Fitting a minibinder to a bacterial nucleotide hydrolase

The surface this binder covers is made of a helix, a neighbouring strand and nearby loops, with charged side chains lying beside a small nonpolar patch. It belongs to the target, a bacterial pyrimidine (deoxy)nucleoside triphosphate pyrophosphohydrolase.

Target sequence: MKRQRATVIVEIDGKILLVENRGGLLLLPGGGINADESHAQAAARELTEETRLLCASLQFLFSHESQTNCHHVFRASASGTPLAGDDAMALHFFARGDLPLSARMSAATRQIIERFEDTCPAAAG

Starting binder, 80 residues: MSEEEESDELYSYQIKYPVKKFQKAVKRYPDDKEKVTRVYKRKAKIVQELAAKIKTPEYIKKRDEELRKFEFAYSAYMNN

Modelled complex:
Amino acid sequence: MKRQRATVIVEIDGKILLVENRGGLLLLPGGGINADESHAQAAARELTEETRLLCASLQFLFSHESQTNCHHVFRASASGTPLAGDDAMALHFFARGDLPLSARMSAATRQIIERFEDTCPAAAG
Amino acid sequence: MSEEEESDELYSYQIKYPVKKFQKAVKRYPDDKEKVTRVYKRKAKIVQELAAKIKTPEYIKKRDEELRKFEFAYSAYMNN
Repeated sequence: MKRQRATVIVEIDGKILLVENRGGLLLLPGGGINADESHAQAAARELTEETRLLCASLQFLFSHESQTNCHHVFRASASGTPLAGDDAMALHFFARGDLPLSARMSAATRQIIERFEDTCPAAAG
Repeated sequence: MSEEEESDELYSYQIKYPVKKFQKAVKRYPDDKEKVTRVYKRKAKIVQELAAKIKTPEYIKKRDEELRKFEFAYSAYMNN
């Protein structure tokens, strides 16, 4: 059975927030789901841990299967100033067409963002 | 459950992790007060920000329980 992962899309000023791990790989915020928590609880916990954002609500979007993980992907509504948490080296803000950032993403992150951009309309606000 | 209660449930869950991480730091660094204080100050900031978001009575009680755990861990460490 593949590892279950909660994965979060949050937009700040129209850009998608990414976290950089120790190896320089860019990922959507997220992580493993603990035995006693829901997928949404894991998503909120990981978002706050990695980005210091205060997660107000989550909307489930879709599941995405990668080689090692099953991602449960959420769109988050959050407030606060994003800052890299203890488990993230840096934060990055991705706009469509940023090829240097896209080249640094994990395959799963890139595929999830492409699916999100193709199937979910851009927020007007 | 109202939208405010749903948000407060998420906020109250989000507080638990920095509190737990601080409790672990206290145990990991029994002789390094400077480091424990730095971790306390960093975790306190996010704990306070989340606590300020919680408005509903049920989740205020849960918030206060987590705040008590957080402050107890620091006080016990500093007075040991």

The binder meets this surface with its first and second helices, and each trial makes one or more substitutions in the best design so far. However believable they look, all the structures and binding effects here are computed, and none is measured.

1. What does p.Tyr11Leu + p.Lys21Arg + p.Arg42Ala do to the binder? Prediction: it comes out far behind the starting design. Originally, binder Tyr11 lies against target Leu54, Cys55 and Ala56, binder Arg42 forms a salt bridge with target Asp86, and binder Lys21 has no lasting partner. The variant has no reliable placement on the target. Losing the ring or the salt bridge could each be responsible.

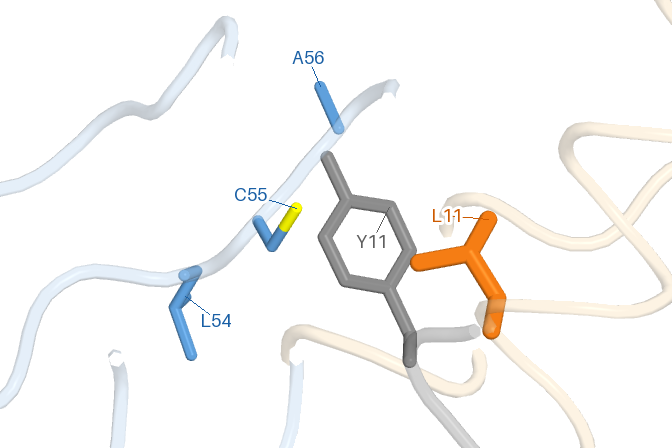
The p.Tyr11Leu substitution beside target Leu54, Cys55 and Ala56, with the old side chain gray, the new one orange and target residues blue. The close-ups each come from a single predicted structure, whose polar contacts are dashed; the text counts only contacts that most of the models share.

2. How does p.Leu10Asp fare? Prediction: this variant falls far behind. Binder Leu10 rests on target Ser57, and with aspartate there the binding arrangement becomes uncertain. A likely reason is the cost of pulling a charged group out of water into a spot that held a hydrocarbon.

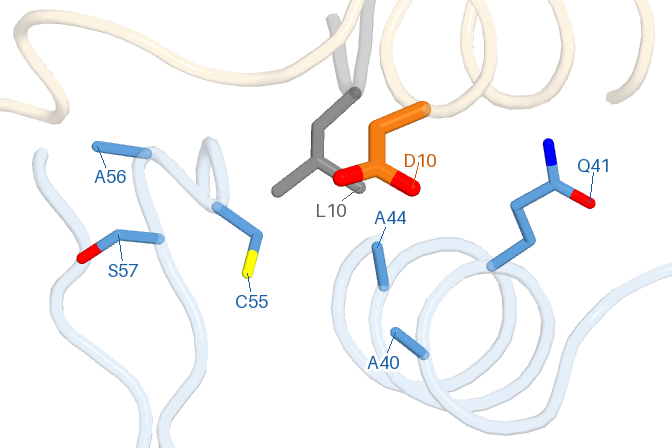
The p.Leu10Asp variant laid onto the earlier pose, near target Ala44, Cys55, Ala56 and Ser57.

3. What follows from p.Tyr11Met + p.Gln14Leu + p.Arg42Asn? Prediction: the design lands far behind. Binder Gln14 hydrogen-bonds to target Thr48 and the backbone of Cys55, which a leucine side chain cannot do. The binder also gives up its Tyr11 ring and Arg42 charge. No dependable complex emerges, and the losses cannot be weighed separately.

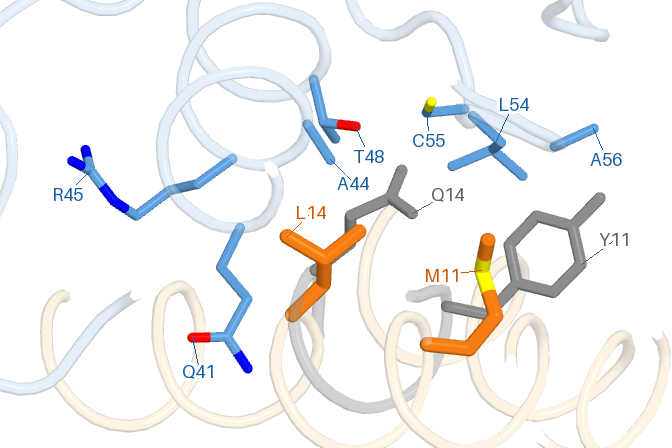
A view of p.Gln14Leu + p.Tyr11Met with target Ala44, Thr48, Leu54, Cys55 and Ala56.

4. How does the second helix take p.Lys45Val + p.Ile46Leu + p.Leu50Gln? Prediction: the variant comes out far behind. Binder Ile46 and Leu50 both press on target Leu54, while binder Lys45 only grazes target Arg52. A polar glutamine and a differently branched leucine may spoil that nonpolar cover, though the new pose is too uncertain to show it.

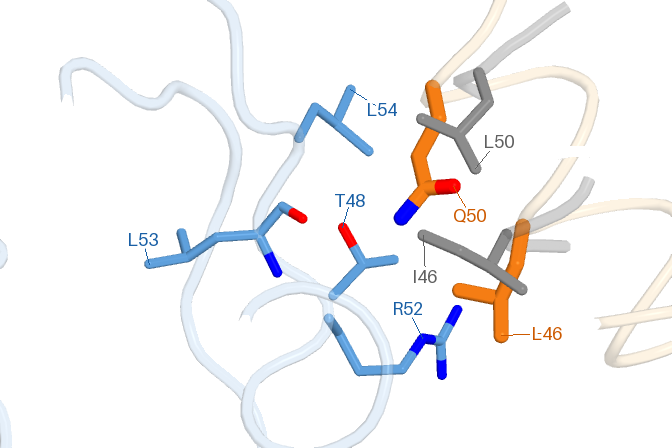
The p.Ile46Leu + p.Leu50Gln substitutions laid onto the earlier pose, beside target Thr48, Arg52, Leu53 and Leu54.

5. What about p.Tyr11Leu alone? Prediction: it ends up far behind. Without the tyrosine against target Leu54, Cys55 and Ala56, the binder has no trustworthy pose. Leucine is hydrophobic too, so the strand probably needs the ring's breadth or reach. This substitution would suffice to explain trial 1, although that does not clear its companions there.

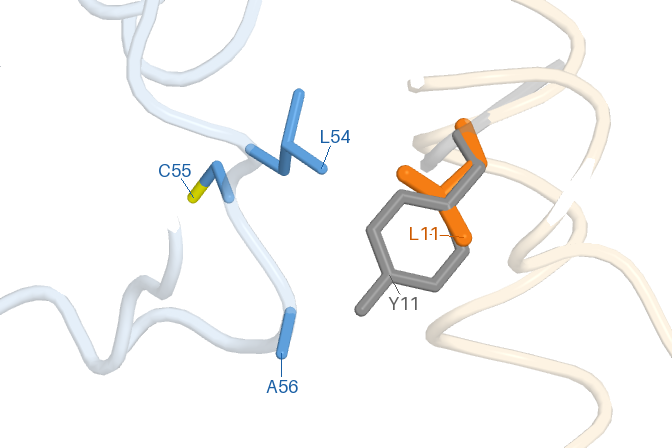
The p.Tyr11Leu variant overlaid on the earlier pose, with target Leu54, Cys55 and Ala56.

6. Where does p.Ser7Ile + p.Tyr13Leu + p.Arg42Glu leave the design? Prediction: far behind the start. Binder Ser7 hydrogen-bonds to the target's Ala56 backbone, and binder Tyr13 to target Glu37 while lying along Gln41 and Arg45. Their replacements cannot make those bonds, and binder Glu42 might repel target Asp86. With the variant's position unresolved, any of these could matter.

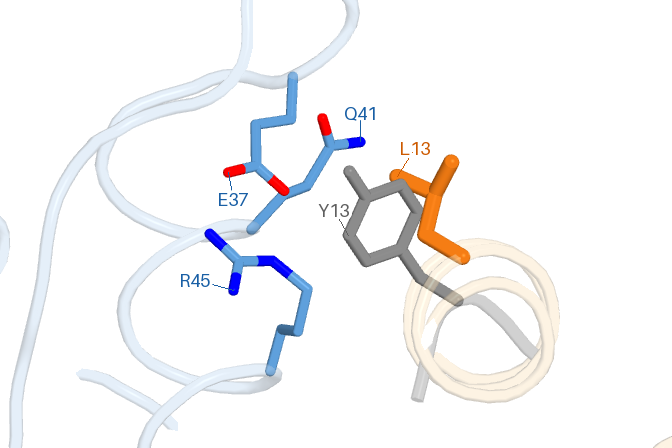
The p.Tyr13Leu substitution next to target Glu37, Gln41 and Arg45.

7. What does p.Pro18Leu + p.Lys21Arg + p.Ile60Lys do? Prediction: it comes out far ahead and becomes the best design so far. None of the replaced residues touches the target steadily. Now binder Arg21 forms a salt bridge with target Glu49, binder Leu18 brushes target Thr48, and binder Lys60 stays out of steady contact. Binder Glu9 also gains a hydrogen bond to target Gln41. Removing proline may regularize the first helix, and arginine reaches farther than lysine, but no single substitution can take the credit. All three carry forward.

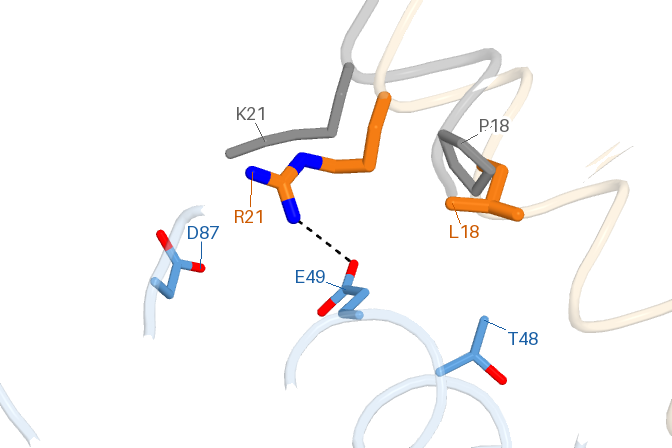
A view of p.Lys21Arg + p.Pro18Leu with target Thr48, Glu49 and Asp87.

8. How does p.Leu18Ile compare? Prediction: it drops far behind the best design so far. Either side chain only skims target Thr48, but the salt bridge from binder Arg21 to target Glu49 disappears. Isoleucine branches close to the backbone and suits helices less well than leucine, so it may act by shifting its neighbours.

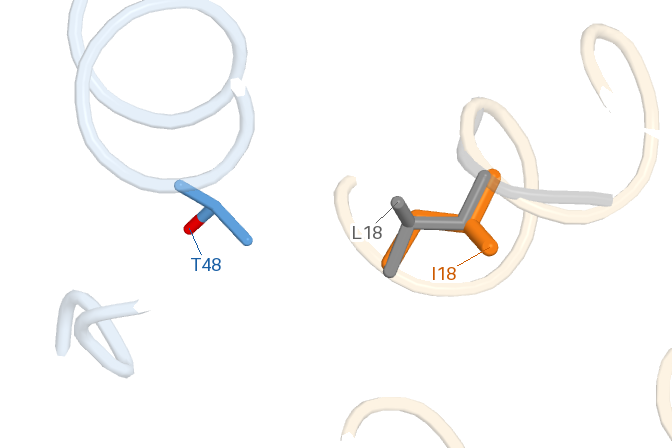
The p.Leu18Ile substitution beside target Thr48.

9. What comes of p.Gln14Met + p.Tyr17Glu + p.Glu49Asp? Prediction: the combination is far behind. Methionine cannot reproduce binder Gln14's hydrogen bonds. Binder Tyr17 lies on target Arg45 and Glu49, where a glutamate could meet a like charge, and the binder's own Glu49, which touches target Leu54, is shortened. No convincing pose remains to separate these explanations.

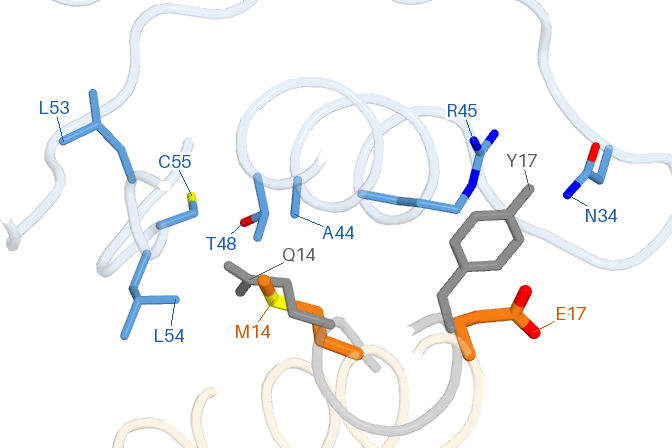
A view of p.Gln14Met + p.Tyr17Glu with target Ala44, Arg45, Thr48 and Cys55.

10. What is the effect of p.Ile46Thr? Prediction: the design comes out ahead, and threonine is kept. In the best design so far, binder Ile46 leans on target Arg52, whereas threonine only lightly meets target Thr48, Arg52 and Leu54. A smaller, more polar group may suit this charged edge, but the contacts alone do not explain the gain.

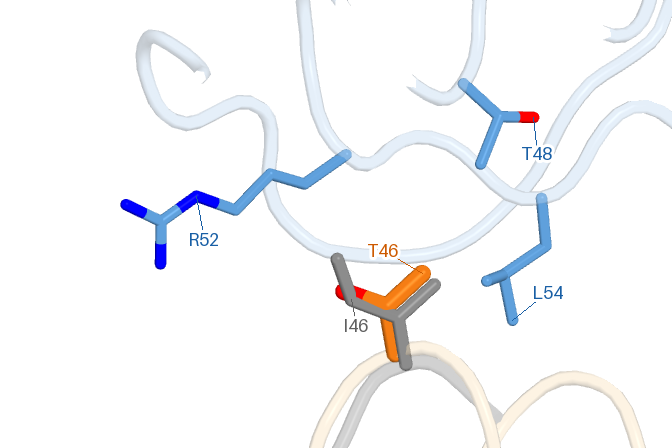
The p.Ile46Thr substitution near target Thr48, Arg52 and Leu54.

11. How does p.Tyr11Glu + p.Tyr17His + p.Glu49Leu fare? Prediction: it falls far behind. A charge replaces binder Tyr11 on the nonpolar strand, a smaller ring replaces binder Tyr17 over target Arg45 and Glu49, and leucine replaces binder Glu49 beside target Leu54. The complex is no longer well defined. Trial 5 makes losing Tyr11 a reasonable suspect.

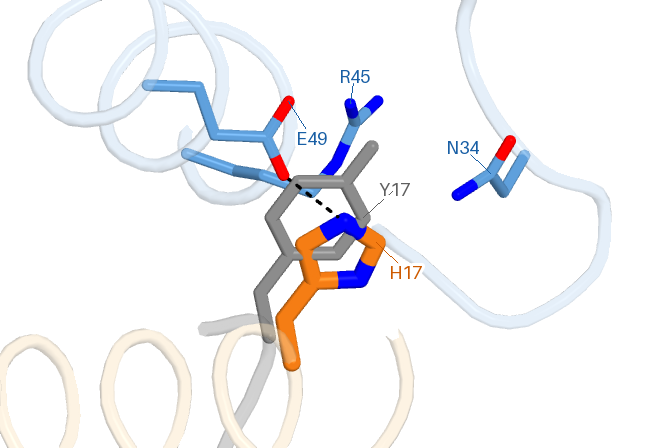
The p.Tyr17His substitution with target Asn34, Arg45 and Glu49.

12. What happens with p.Tyr13His + p.Tyr17Asp + p.Glu49Val? Prediction: the result sits far behind. Binder Tyr13 and Tyr17 both rest against target Arg45, and smaller, more polar residues probably cover it less well. Valine also alters the binder's contact point with target Leu54. The variant cannot be placed with confidence, leaving the cause open.

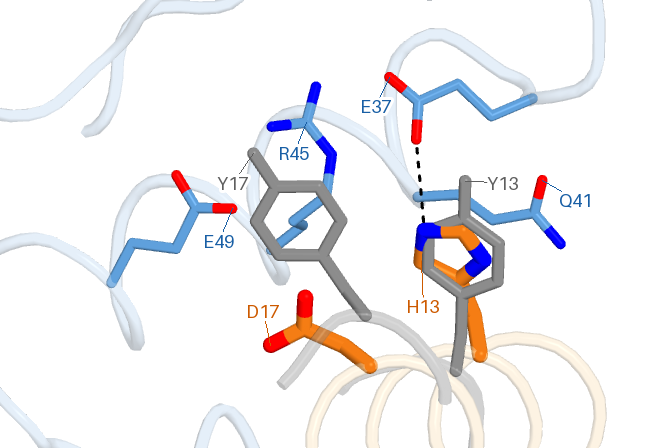
A view of p.Tyr13His + p.Tyr17Asp with target Glu37, Gln41, Arg45 and Glu49.

13. Where does p.Glu9Gln + p.Leu10Ser + p.Arg42His land? Prediction: far behind the best design so far. Binder Glu9 hydrogen-bonds to target Gln41, binder Leu10 meets target Ser57, and binder Arg42 pairs with target Asp86 despite lying against the target's positive Arg52. Glutamine could still hydrogen-bond, but serine loses bulk and histidine is mostly uncharged. Those are plausible costs, with no reliable pose to confirm them.

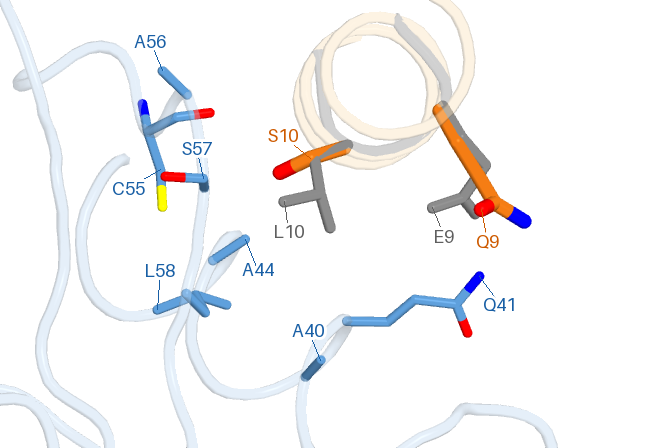
The p.Leu10Ser + p.Glu9Gln substitutions laid onto the earlier pose, near target Gln41, Ala44 and Ser57.

14. What does p.Ser7Asp + p.Tyr17Phe + p.Leu50Ile bring? Prediction: this design comes out far behind. Aspartate puts a charge where binder Ser7 bonds to the target's Ala56 backbone, binder Tyr17 loses its hydroxyl, and binder Leu50 changes shape beside target Leu54. Two of these look conservative, but the pose turns uncertain and none can be assumed harmless.

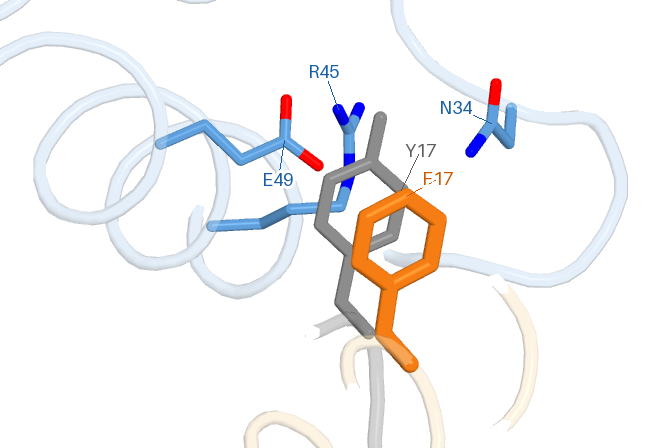
The p.Tyr17Phe substitution beside target Asn34, Arg45 and Glu49.

15. How does the binder respond to p.Leu50Phe? Prediction: it ends far behind. The ring keeps leucine's contact with target Leu54 and reaches target Thr48, while binder Tyr17 gains a hydrogen bond to target Glu49. However, binder Tyr11 comes away from target Leu54 and Cys55, and binder Gln14 loses its packing against target Thr48. The added bulk seems to buy new contacts at the expense of more valuable ones.

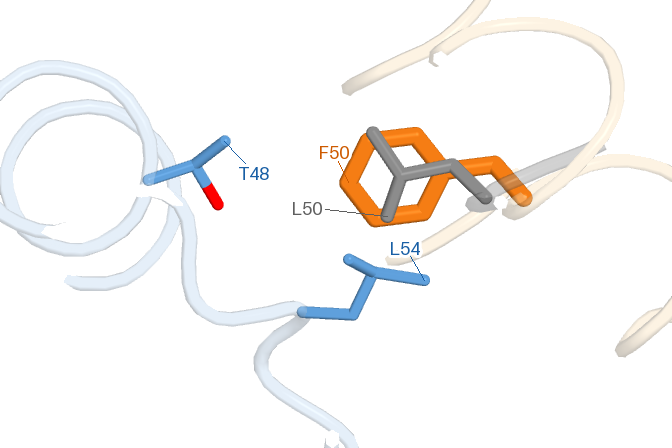
The p.Leu50Phe substitution with target Thr48 and Leu54.

16. What changes with p.Ser7Val? Prediction: it comes out about level and is not kept. Binder Ser7's hydrogen bond to the target's Ala56 backbone gives way to a faint touch. Meanwhile binder Leu10 settles against target Ala44 and Cys55, and binder Leu18 against target Thr48. That extra packing may offset the missing bond.

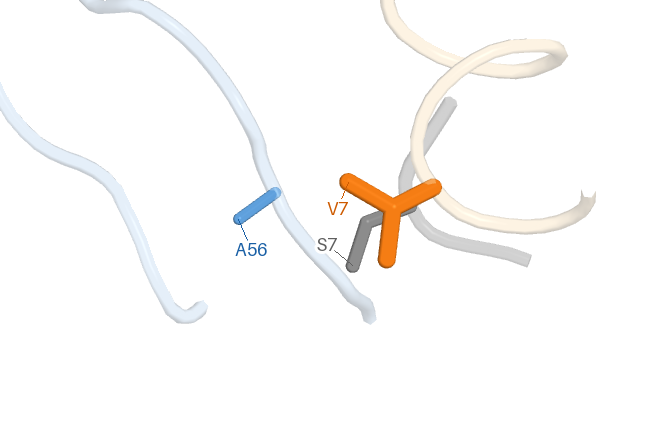
The p.Ser7Val substitution beside target Ala56.

The best design overall comes from trial 10. It carries p.Pro18Leu + p.Lys21Arg + p.Ile46Thr + p.Ile60Lys and comes out far ahead of the start in the prediction, with a confidently modelled interface. In it, binder Arg21 pairs with target Asp87, and binder Lys43 with target Glu49 and Asp86.

Final sequence: MSEEEESDELYSYQIKYLVKRFQKAVKRYPDDKEKVTRVYKRKAKTVQELAAKIKTPEYKKKRDEELRKFEFAYSAYMNN

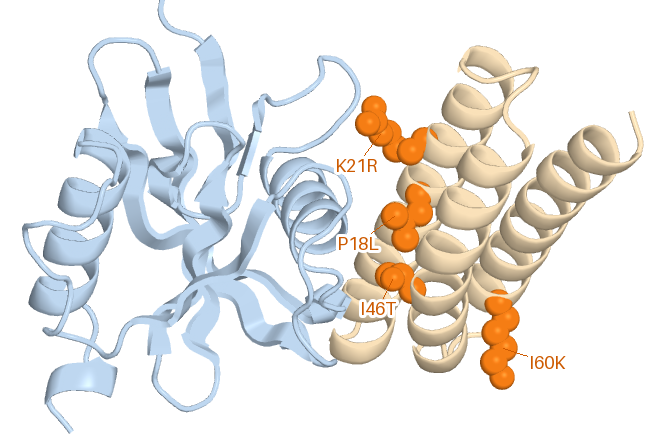
The whole final complex, with the target pale blue, the binder pale orange and side chains that differ from the start as orange spheres.

What does this target want from a binder? On the binder's first helix, the predictions favor nonpolar Leu10 and aromatic Tyr11 against the target's strand, each supported by a single substitution. They also favor designs that keep binder Gln14 for hydrogen bonding and Tyr13 and Tyr17 over the target's helix, though that evidence comes from combined changes. Binder position 18 prefers leucine to isoleucine despite making little contact.

Around this core, the favored binder offers positive Arg21, Arg42 and Lys43 to the target's acidic Glu49, Asp86 and Asp87, with a small polar residue at binder position 46 and leucine at 50 over target Leu54. Binder position 7 accepts serine or valine. The predictions argue against aspartate at binder position 10, leucine in place of the ring at 11, and phenylalanine at 50, whose extra reach appears to unseat the first helix's packing.